# Shaping a nanobody against a sensor histidine kinase

How does a protein grip a surface that is part charged and part greasy? This site on an Actinomycetes sensor histidine kinase spreads across β-strands and a neighboring helix, mixing arginines and acidic residues with tryptophans and aliphatic side chains. A binder must cover nonpolar surface without stranding polar groups.

The target sequence: MADLPALARADATPTVEVSLVGSSTRLARPVDTALHRLAQESLTNAVRHARSATRVGIDVRREGDTVWLRVSDDGQTEPGPAPELGFGLRGMAERAQLLGGSLSAGPGPEGGWVVEAVLPVEALG

The starting nanobody: QVQLVESGGGLVQPRGSLRLSCAASGFTSSGARVSWYRQAPGKEREMVSTIDGFGGTINYSDSVKGRFTISRDNAKNTVYLHMNSLKPEDTAVYYCNAGYPLYGPWGQGTQVTVSS

Every structure and binding change here is a computer prediction, not a laboratory observation. Numbering runs sequentially along each chain, not by an antibody scheme. All substitutions are in the binder, and each candidate is compared with the parent sequence, the best design so far.

## R33K and Y100W

What do R33K and Y100W do to the binder's affinity for the target? Together they are predicted to lower it. In the parent, R33 in CDR1 only grazes the target, while Y100 in CDR3 hydrogen-bonds to target R70 and S104 and rests against A105, V114 and E116. The candidate cannot be placed reliably, and neither substitution can be blamed alone.

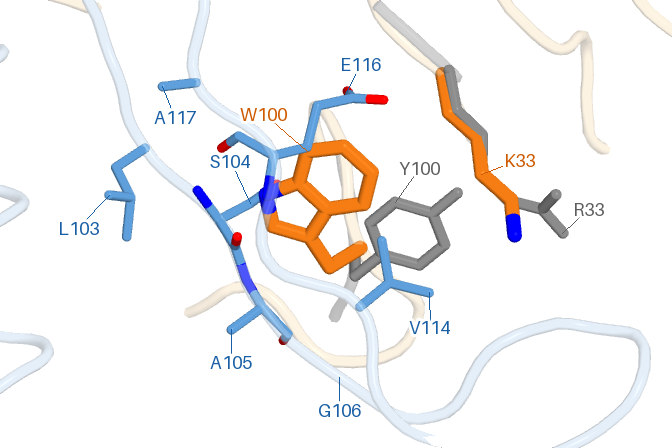
R33K and Y100W laid onto the parent's pose near target S104, V114 and E116, with old side chains gray, new ones orange and target residues blue. Only one of the repeated predictions is pictured each time, with dashes for its possible hydrogen bonds; the discussion ignores those that don't recur across predictions.

## Y100Q

Would you expect Y100Q to help this binder engage the target? No, it should hinder engagement severely, and no dependable binding mode emerges. Glutamine can hydrogen-bond, but probably cannot replace a broad ring lying across the target's strands.

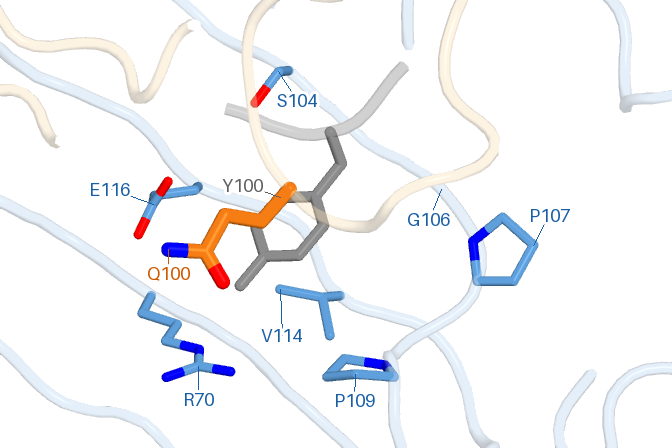
Y100Q with target R70, S104, V114 and E116.

## Y103F

Does Y103F, in CDR3, do anything to binding at all? Not really, it is predicted to be neutral, and the parent stays. Both rings meet target L89, A93 and L103 and keep a backbone hydrogen bond to A105, with phenylalanine also reaching R90. The hydroxyl appears dispensable.

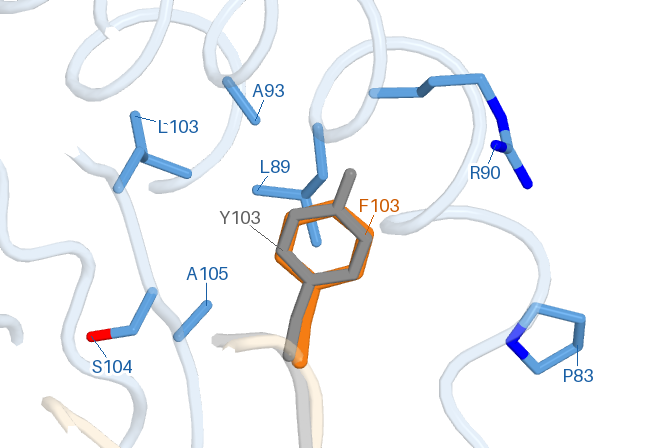
Y103F with target L89, R90, A93 and L103.

## R33P

What does R33P do to affinity? It lowers the predicted affinity sharply and leaves the pose uncertain. Binder R33 merely brushes target P109 and E116, so lost contacts explain little. Proline may distort the backbone at the end of CDR1.

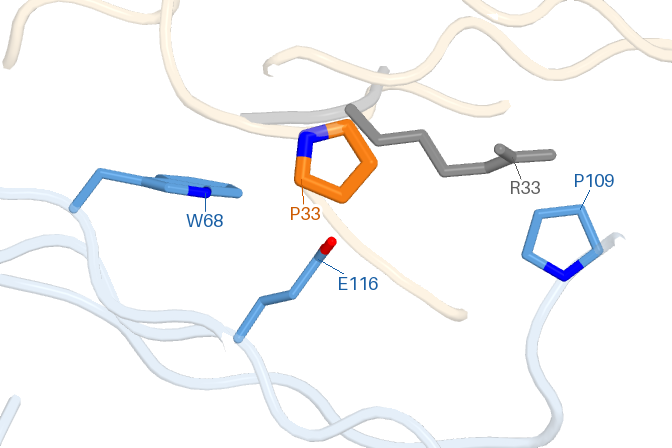
R33P with target W68, P109 and E116.

## L102I

Would you expect L102I to help engagement? Yes, it should help, and this candidate becomes the parent sequence. The CDR3 residue keeps its backbone hydrogen bond to target A105 and its contact with W113, trading G106 and P107 for packing against A105. Isoleucine's β-branch may suit this strand-like pairing. Nearby, binder Y100 gains packing on target S104, while binder Y103 gains target R90 but loses L103 and its bond to A105.

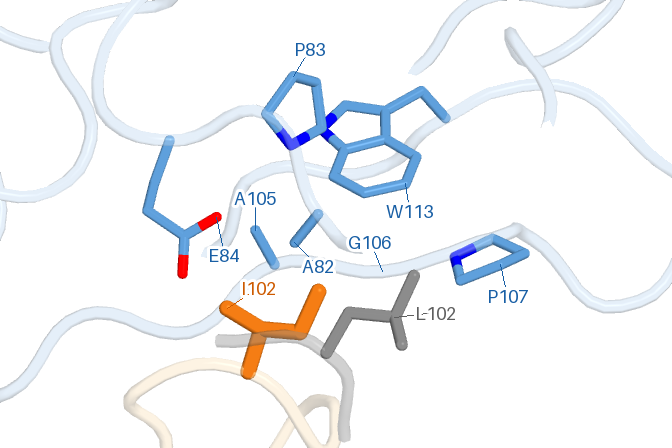
L102I with target A105, G106, P107 and W113.

## P101S and I102V

Do P101S and I102V do anything to binding? Yes, they are predicted to weaken it greatly, with no trustworthy pose. Binder P101 hardly meets target A105 but may stiffen CDR3, and valine offers target W113 less surface than isoleucine. Either could matter.

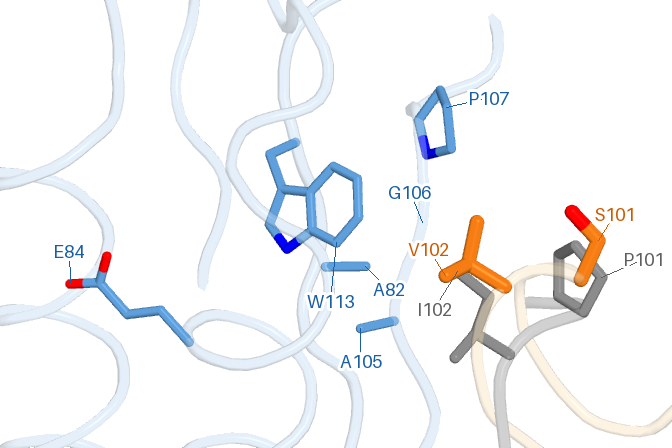
P101S and I102V with target A105, P107 and W113.

## G99W

What does G99W do to affinity? The computed affinity falls steeply, and the binder finds no settled position. G99 in CDR3 only skims target S104 and E116. An indole may not fit there, or the loop may need glycine's conformational freedom.

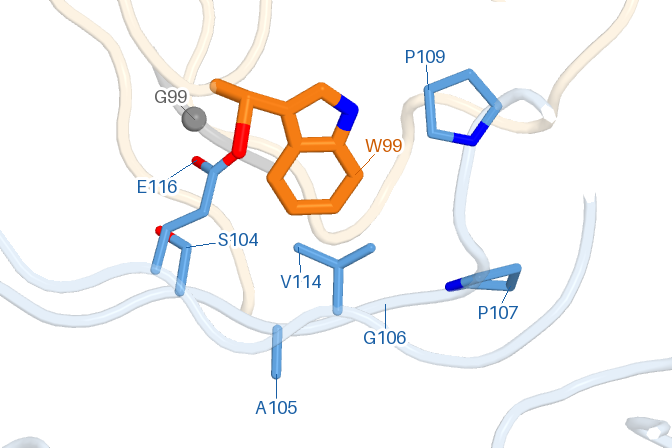
G99W with target S104, A105, V114 and E116.

## G31I

Would you expect G31I to help engagement? No, it should hinder it badly. G31 in CDR1 makes glancing contact with target E63 and W68, and the candidate has no reliable pose to explain the loss. Branching next to the backbone may disagree with this loop's shape.

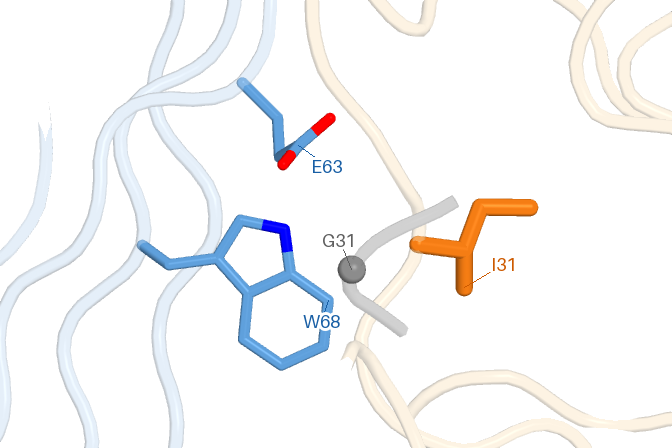
G31I laid onto the parent's pose beside target E63 and W68.

## Y100R and I102L

Do Y100R and I102L do anything to binding? Yes, the model predicts much weaker binding and cannot settle on a complex. Leucine works at binder position 102 in the starting design, so suspicion falls on replacing the ring over target A105 and V114 with a flexible cation, though Y100R is not tested alone.

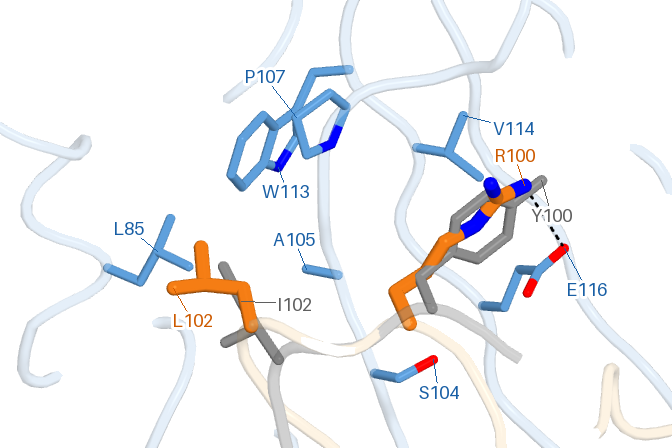
Y100R and I102L with target S104, W113, V114 and E116.

## F54L and I102F

What do F54L and I102F do to affinity? They lower it, by prediction. In CDR2, L54 still touches target R61 and W68, and binder F102 keeps isoleucine's partners, target A105 and W113. Binder D52 even gains a salt bridge to target R70, so the contacts do not explain the decline.

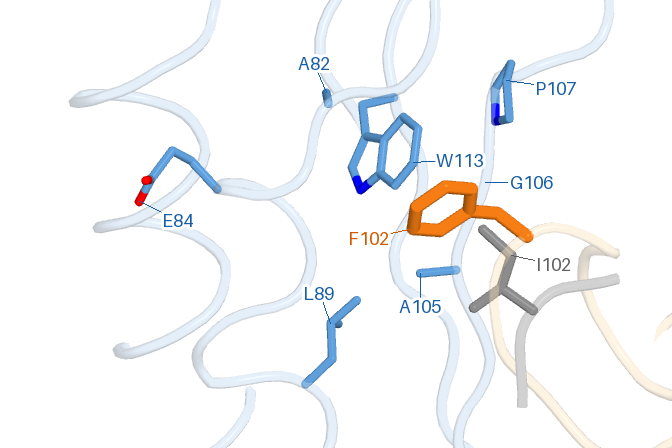
I102F with target A105, P107 and W113.

## A32S

Would you expect A32S to help engagement? No, it should hinder it. A32 in CDR1 nestles against target W68, whereas serine only brushes W68, E116 and V118, and binder Y100 loses packing on target S104. The likely cost is a nonpolar contact exchanged for a hydroxyl without a firm partner.

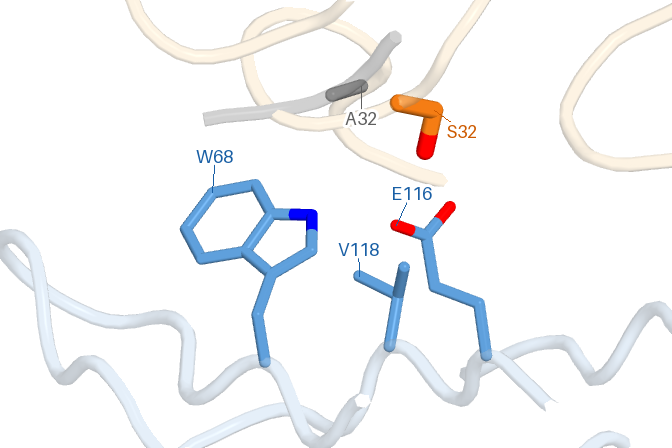
A32S with target W68, E116 and V118.

## G31W and A32S

Do G31W and A32S do anything to binding? Yes, they are predicted to strengthen it greatly, and both enter the parent sequence. Where glycine scarcely reached the target, W31 lies against target R61 and W68, and binder S32 now hydrogen-bonds to target E116. Binder F27 gains target D65, P120 and L124, while binder F54 gives up R61.

Because A32S alone ranks worse, the gain appears to need W31, possibly in cooperation with serine. A flat indole suits arginine and aromatic neighbors, and unlike isoleucine it has no β-branch.

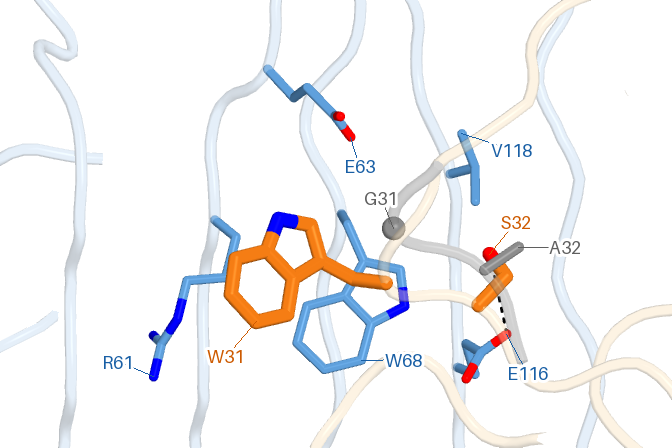
G31W and A32S with target R61, W68 and E116.

## Y100Q with W31 and S32 in place

What does Y100Q do to this parent's affinity? It again causes a large predicted drop and an unresolved pose. Binder Y100 here covers target S104, A105, G106, V114 and E116, and the remodelled CDR1 apparently cannot compensate for losing the ring.

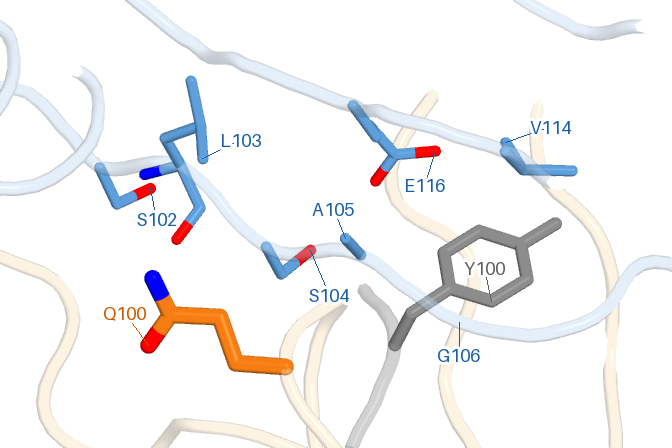
Y100Q laid onto the parent's pose near target S104, A105, V114 and E116.

## Y103R

Would you expect Y103R to help engagement? No, it should hinder it strongly, and no convincing complex forms. Binder Y103 leans on the target helix at L89, R90 and A93. Since phenylalanine is tolerated earlier, the ring probably matters, and arginine could also repel target R90.

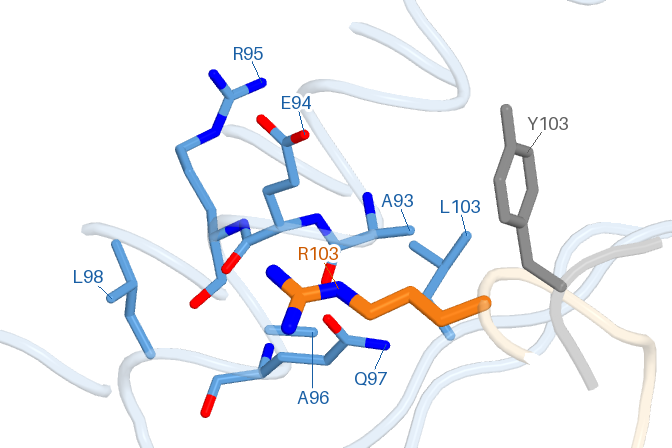
Y103R laid onto the parent's pose near target A93, Q97 and L103.

## S30G

Does S30G do anything to binding? Yes, it weakens modelled binding substantially. S30 in CDR1 hydrogen-bonds to target E63 through both backbone and side chain, while glycine keeps only a faint contact. CDR3 gains some contacts, but CDR2 loses the parent's salt bridge from D52 to target R70, and F54's hold on target D59 and R70. Serine may therefore steady more than its own loop.

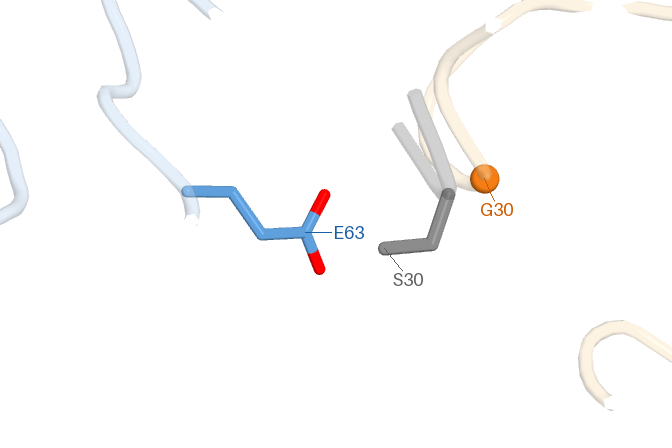
S30G with target E63.

## D52N

What does D52N do to affinity? It is predicted to lower it markedly. Binder D52 pairs with target R70, but asparagine, similar in shape and uncharged, makes no lasting contact. CDR1 contacts also reshuffle. The negative charge seems to be what this position supplies.

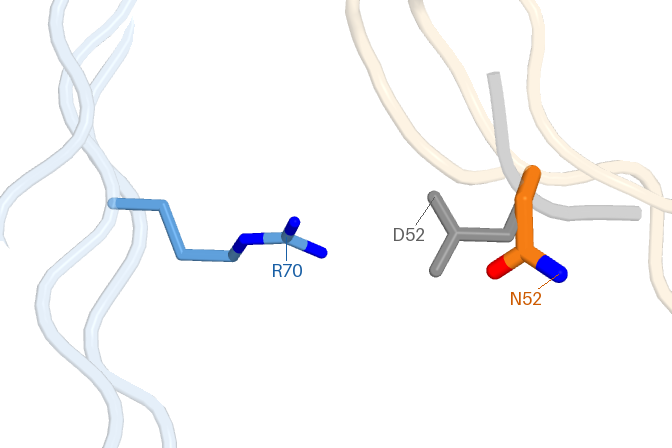
D52N with target R70.

## T57S and Y100Q

Would you expect T57S and Y100Q to help engagement? No, they should hinder it heavily, leaving the pose in doubt. T57 in CDR2 has no persistent target partner. Y100Q alone produces a large predicted loss on this parent, so little can be learned about T57S.

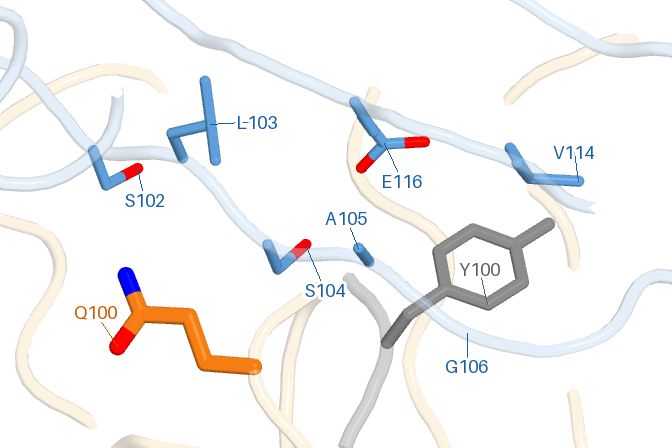
Y100Q laid onto the parent's pose near target S104, G106, V114 and E116.

## T28K

Does T28K do anything to binding? Yes, predicted binding is far weaker. The backbone of T28 in CDR1 hydrogen-bonds to target T66, whereas lysine lies against target E63 without a salt bridge. Binder V2 and W31 gain contacts, but binder F27 loses target D65, T66 and P120, suggesting that threonine helps seat the loop.

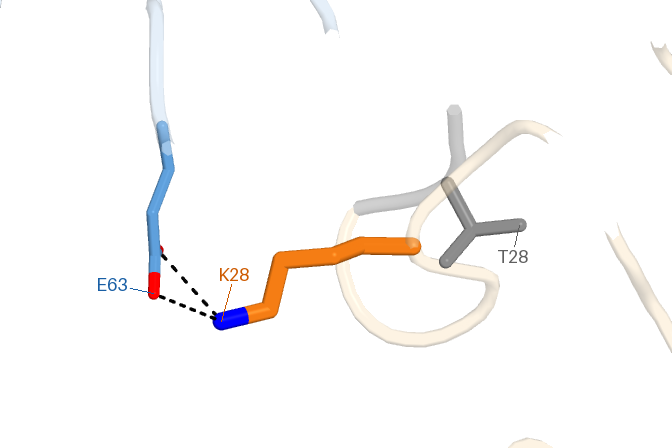
T28K beside target E63, with the parent laid onto the candidate's pose.

## What this target wants from a binder

The best design carries G31W, A32S and L102I. Its predicted binding is far better than the start's, and its modelled interface is confident.

Its sequence: QVQLVESGGGLVQPRGSLRLSCAASGFTSSWSRVSWYRQAPGKEREMVSTIDGFGGTINYSDSVKGRFTISRDNAKNTVYLHMNSLKPEDTAVYYCNAGYPIYGPWGQGTQVTVSS

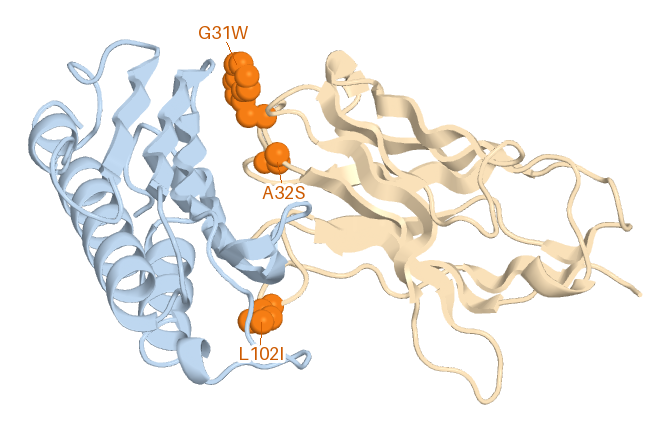
The whole final complex, with the target pale blue, the binder pale orange and side chains that differ from the start as orange spheres.

The predictions favor flat rings at three binder positions: W31 against target R61 and W68, Y100 across the strands bearing target A105 and V114, and tyrosine or phenylalanine at 103 against the helix. At binder position 102 they favor isoleucine, beside target A105 and W113. Binder F27 and F54 add aromatic packing, though neither is tested alone.

The favored polar residues have specific partners: binder T28 with target T66, S30 with target E63, D52 with target R70, and S32 with target E116, a bond seen only alongside W31.

The predictions argue against glutamine at binder position 100, arginine at 103, lysine at 28 and glycine at 30, and against neutralizing D52. They also discourage proline at 33, tryptophan at 99 and isoleucine at 31, all positions where the original residue hardly meets the target. A light contact does not make a position free to change.